A largely nonpolar helical surface with positive charges at its edge poses a double problem: a binder has to cover leucine, isoleucine and tryptophan side chains while also accommodating arginines. Here that surface belongs to a bacterial HTH hxlR-type domain-containing protein, and the binder is an 81-residue minibinder. All structures and changes in binding described here come from computation, not measurement.

Target sequence: MRRLEGKWKLVILFHLFGGKLLRFSELERAIPAITQKMLIQQLRQMEADGVVRRIVHHQVPPKVEYGLTDWGQALCPALDAILKWADLREEMNNSET

Starting binder: SLTKKIKVKGLEAEVKYENGEFIVTLRHGGEEETFTFPEFAEADIILDAFFLSMAAGDDEALDEYYEEKPEMERIMRAAEQ

Each trial makes one mutation in the parent sequence, meaning the best binder so far, and is judged against it.

Trial 1. Binder F50, in helix 1, rests against target W85. Does F to M at position 50 do anything to predicted binding?

Result: Not really, and the parent sequence stays. Methionine touches target I82 and W85, so it may be an adequate nonpolar substitute, although some contacts with target R2 and R3 disappear elsewhere.

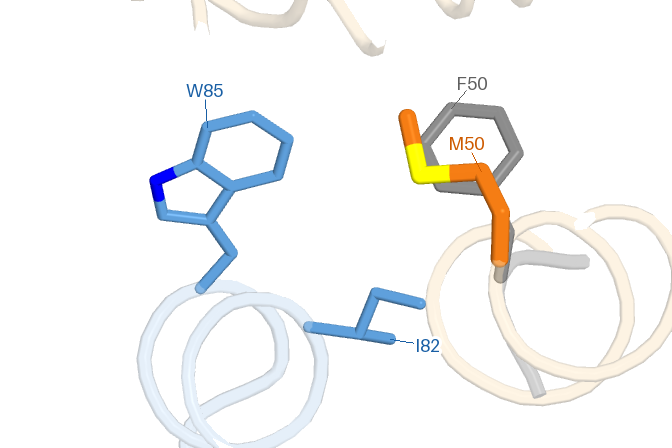
F to M at position 50, with the old side chain gray, the new one orange, and target I82 and W85 blue. These views use one predicted model apiece and draw its polar contacts as dashes; the discussion ignores those that don't recur across predictions.

Trial 2. Binder A49, in helix 1, touches target L10. Is A to W at position 49 a predicted gain, loss or neutral change?

Result: A loss. Tryptophan reaches target K9, L10 and L79, but binder L52 loses target G6. The large ring probably disturbs how the helix sits.

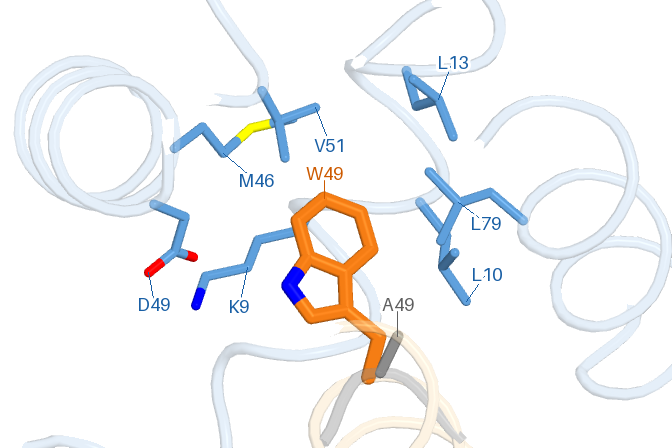
A to W at position 49 near target K9, L10 and L79, with the old binder laid onto the new pose.

Trial 3. Binder R27, in strand 3, makes no lasting contact with the target. Is R to Y at position 27 expected to make binding worse?

Result: No, about equal, and the mutation is not kept. Tyrosine also finds no steady partner, which probably explains the indifference.

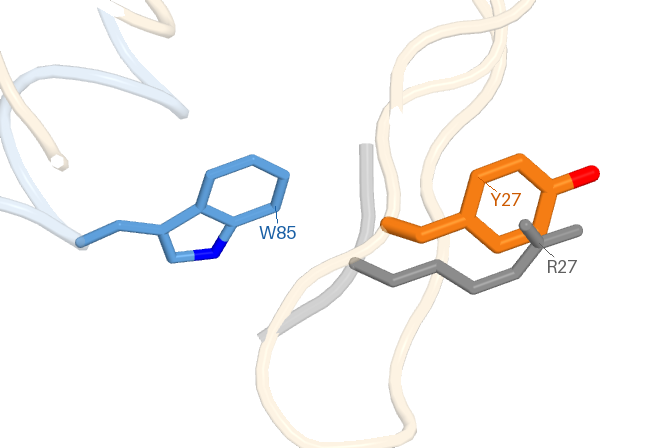
R to Y at position 27, shown with target W85.

Trial 4. Binder D59, in helix 2, forms a salt bridge and a backbone hydrogen bond with target R3. Good or bad for predicted binding: D to N at position 59?

Result: Neither, so aspartate stays. Asparagine retains the backbone bond and replaces the salt bridge with a hydrogen bond, which apparently compensates.

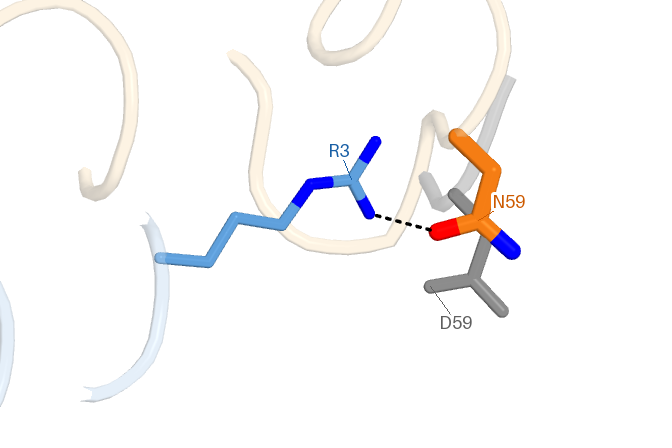
D to N at position 59, beside target R3.

Trial 5. Binder E32, in strand 4, only grazes target W85. How does E to D at position 32 alter modelled recognition of the target?

Result: Recognition is essentially unchanged, and the parent sequence stands. Aspartate keeps the charge and the marginal contact, so length seems unimportant here.

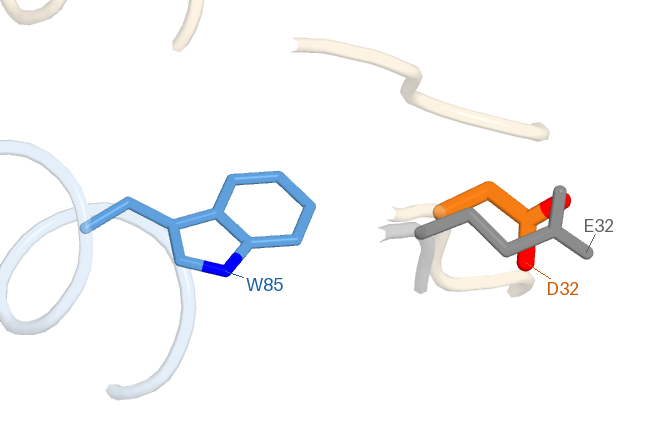
E to D at position 32, shown with target W85.

Trial 6. Binder E39, in the loop before helix 1, has no steady target partner. Does E to S at position 39 affect predicted binding at all?

Result: Yes, it strengthens it, and the mutation joins the parent sequence. Serine brushes target W71, and binder M54 gains a backbone hydrogen bond to target R89. A small, uncharged residue may let the loop settle more comfortably.

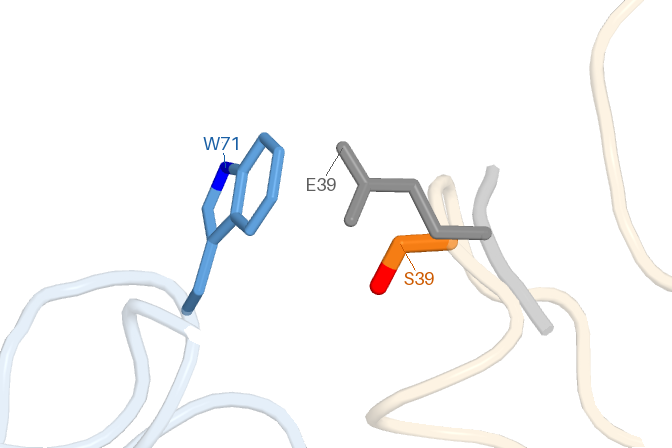
E to S at position 39, near target W71.

Trial 7. Binder L26, in strand 3, lies against target I82 and W85. Should L to M at position 26 be labelled gain, loss or neutral for computed binding?

Result: Neutral, and leucine stays. Methionine covers the same residues, suggesting that either nonpolar chain serves. New contacts from binder E33 and F35 to target A81 bring no clear benefit.

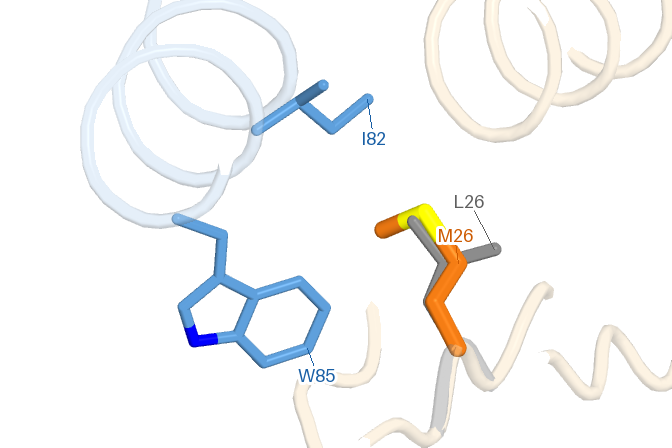
L to M at position 26, with target I82 and W85.

Trial 8. Binder F35, in strand 4, covers target A78. Is the variant with F to L at position 35 predicted to bind worse?

Result: Yes, worse. Leucine still touches target A78, while contacts with target I82 shift from binder F50 to binder I46 and A49. A broad ring may cover the small alanine better than a branched chain does.

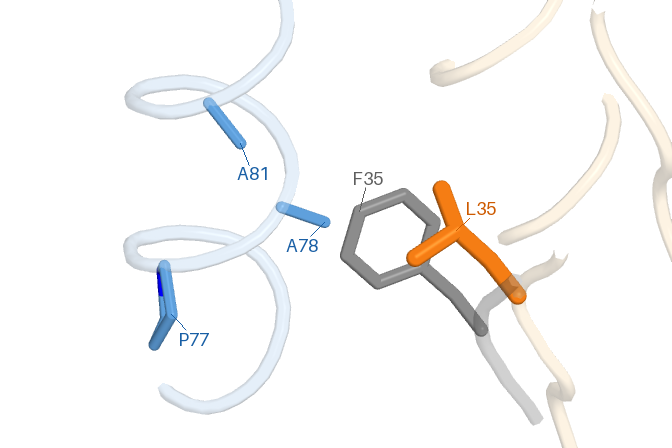
F to L at position 35, with target P77, A78 and A81.

Trial 9. Binder L52, in helix 1, sits against target G6. Is L to V at position 52 good or bad for modelled binding?

Result: Bad. Valine loses the glycine and only skims target K7. Glycine has no side chain to offer, so the binder probably needs leucine's reach to close the gap.

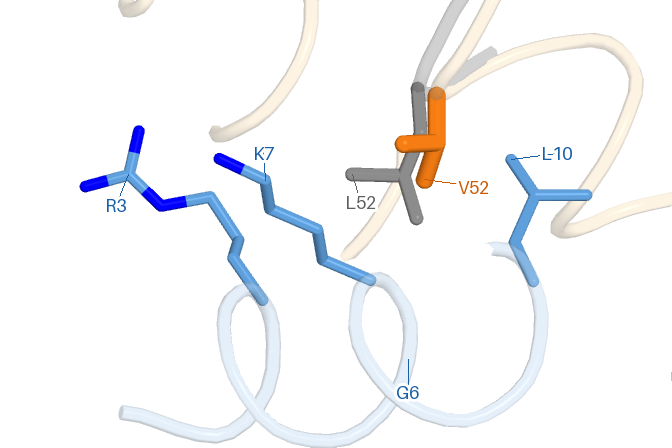
L to V at position 52, with target R3, G6, K7 and L10.

Trial 10. Binder F35 still lies over target A78. What does F to V at position 35 do to predicted recognition?

Result: Recognition worsens greatly. Valine keeps a contact with target A78, but binder F50 again loses target I82, and binder H28 picks up target R89. Valine is smaller than leucine and fares worse, which suggests that side-chain area matters here.

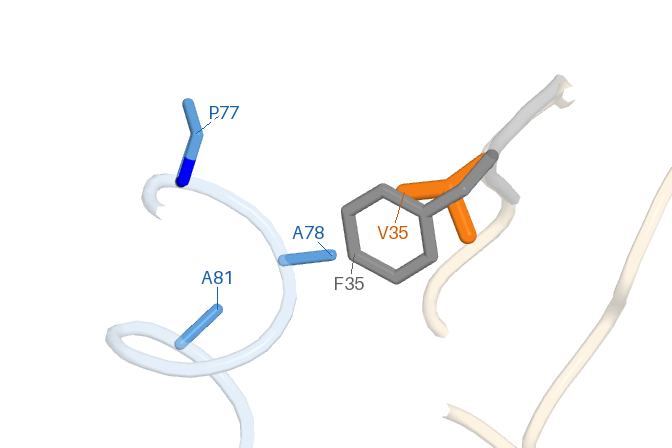
F to V at position 35, with target P77, A78 and A81.

Trial 11. Binder E42, in helix 1, leans on target W71 and L75. Does E to Q at position 42 make any difference to predicted binding?

Result: Yes, it strengthens it greatly, and the mutation is carried forward alongside binder S39. Glutamine keeps both contacts and adds a hydrogen bond to the backbone of target W71. The likely reason is that its amide can donate to a carbonyl, which charged glutamate cannot, and costs less to bury beside nonpolar residues.

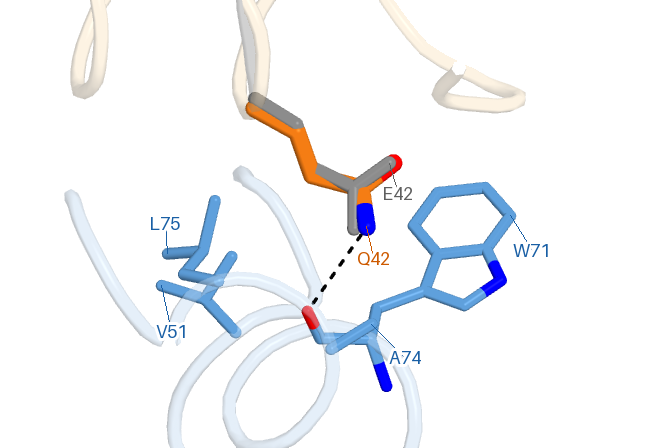
E to Q at position 42, with target V51, W71, A74 and L75.

Trial 12. Binder K69, in helix 2, lies close to target R2, another positive charge. Gain, loss or neutral: what is predicted for K to T at position 69?

Result: A large loss. Threonine hydrogen-bonds to target R2, but binder E73 loses its salt bridge to that arginine, and binder S39 leaves target W71. These losses may outweigh any relief from repulsion.

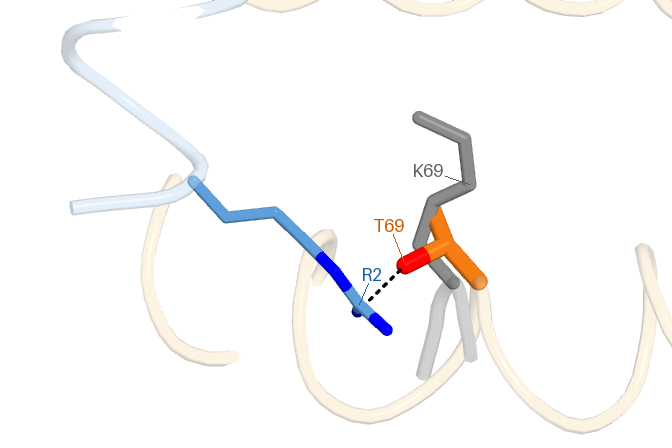
K to T at position 69, beside target R2.

Trial 13. Binder I45, in helix 1, contacts target V51 and L75. Is I to V at position 45 expected to weaken binding?

Result: Yes, severely. Valine holds on to target L75 but no longer reaches target V51. Removing a single carbon probably leaves a gap in the nonpolar interface.

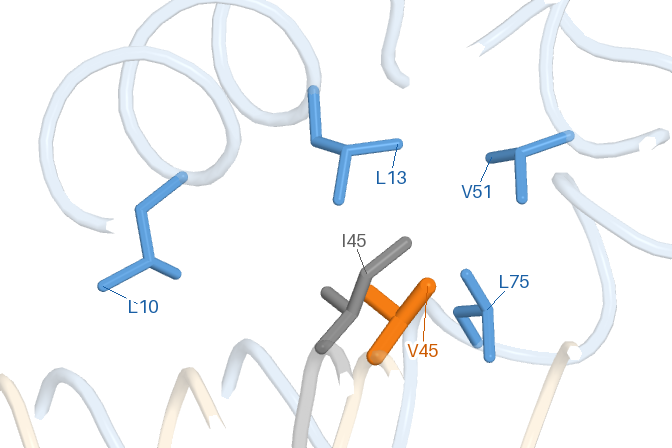
I to V at position 45, with target L10, L13, V51 and L75.

Trial 14. The parent sequence now includes Q42, and its F35 still meets target A78. Good or bad for computed binding in this setting: F to L at position 35?

Result: Very bad. Leucine retains target A78, but binder H28 moves from target W85 to target R89, and binder S39 loses target W71. The phenyl ring may help position the surrounding interface.

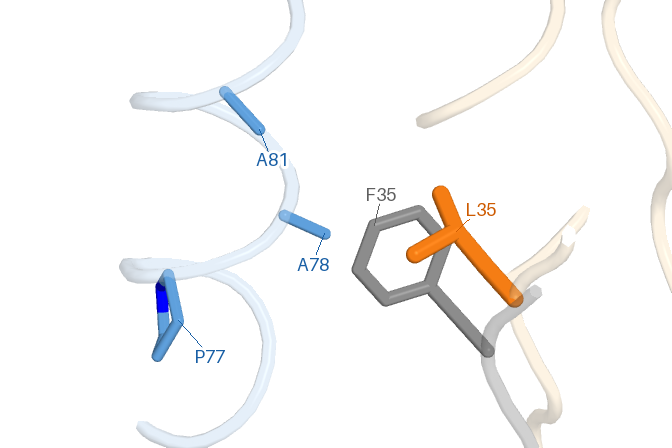
F to L at position 35, shown near target P77, A78 and A81.

Trial 15. Binder D59 forms a salt bridge with target R3. How does D to E at position 59 change modelled recognition?

Result: Recognition worsens. Glutamate makes the same salt bridge, so the contacts do not explain the loss. Since the similarly sized asparagine is tolerated in an earlier parent sequence, aspartate's length may matter more than its charge.

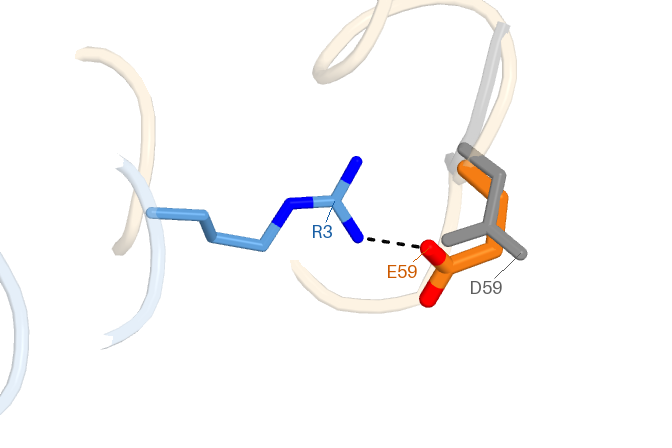
D to E at position 59, beside target R3.

Trial 16. Binder F50 now nestles against both I82 and W85 of the target. Does F to V at position 50 do anything to predicted binding?

Result: Yes, it weakens it sharply. Valine touches only target I82, and hydrogen bonds vanish between binder H28 and target W85 and between binder M54 and target R89. Unlike methionine, valine seems too short to reach the tryptophan.

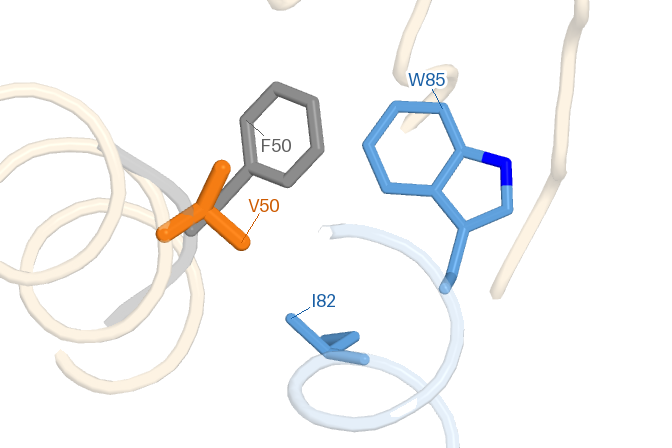
F to V at position 50, with target I82 and W85.

Trial 17. Binder S39 now rests on target W71. Does S to V at position 39 count as a predicted gain, loss or neutral change?

Result: A loss. Valine also contacts target W71, but binder H28 parts from target W85. With both glutamate and valine faring worse than serine, this loop position appears to suit a small polar residue.

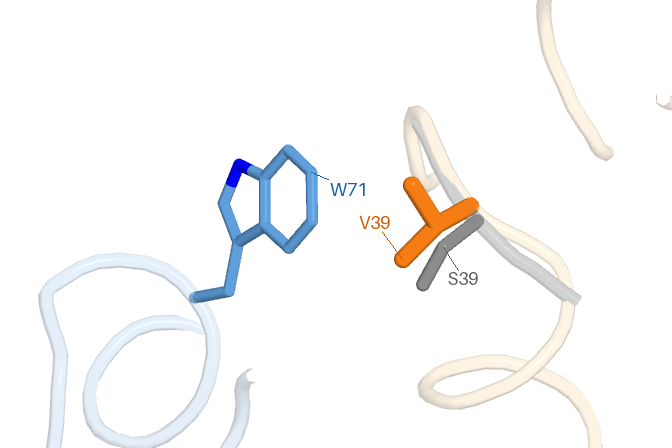
S to V at position 39, near target W71.

The best design overall comes from trial 11 and carries E to S at position 39 and E to Q at position 42. It is predicted to bind far better than the starting binder, and its interface is modelled with confidence.

Final binder: SLTKKIKVKGLEAEVKYENGEFIVTLRHGGEEETFTFPSFAQADIILDAFFLSMAAGDDEALDEYYEEKPEMERIMRAAEQ

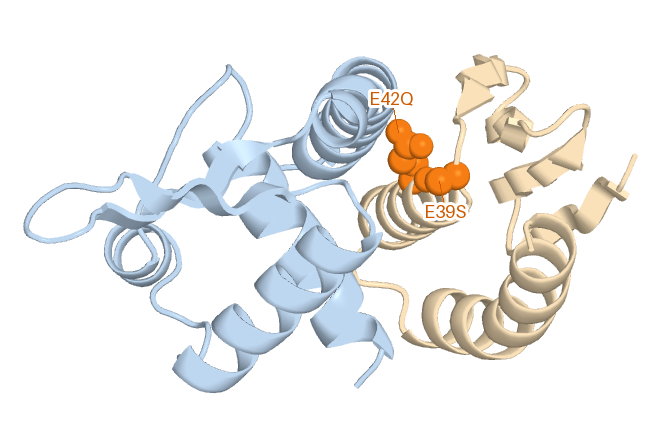
The final complex, with the target pale blue, the binder pale orange, and the changed binder side chains S39 and Q42 as orange spheres.

For this target, the predictions favor a nonpolar core with enough reach: an aromatic ring at binder position 35 over target A78, isoleucine at 45 spanning target V51 and L75, phenylalanine or methionine at 50 against target I82 and W85, and leucine at 52 against target G6. Binder position 26 accepts leucine or methionine. Beside target W71, they favor uncharged polar residues, with a small serine at binder position 39 and a glutamine at 42 that bonds to the target backbone.

At the charged edge, they favor a short aspartate or asparagine at binder position 59 facing target R3, and keeping binder K69 along with the salt bridge from binder E73 to target R2. The changes they count against are shrinking the core side chains, forcing tryptophan into binder position 49, lengthening 59, and placing glutamate or valine at 39.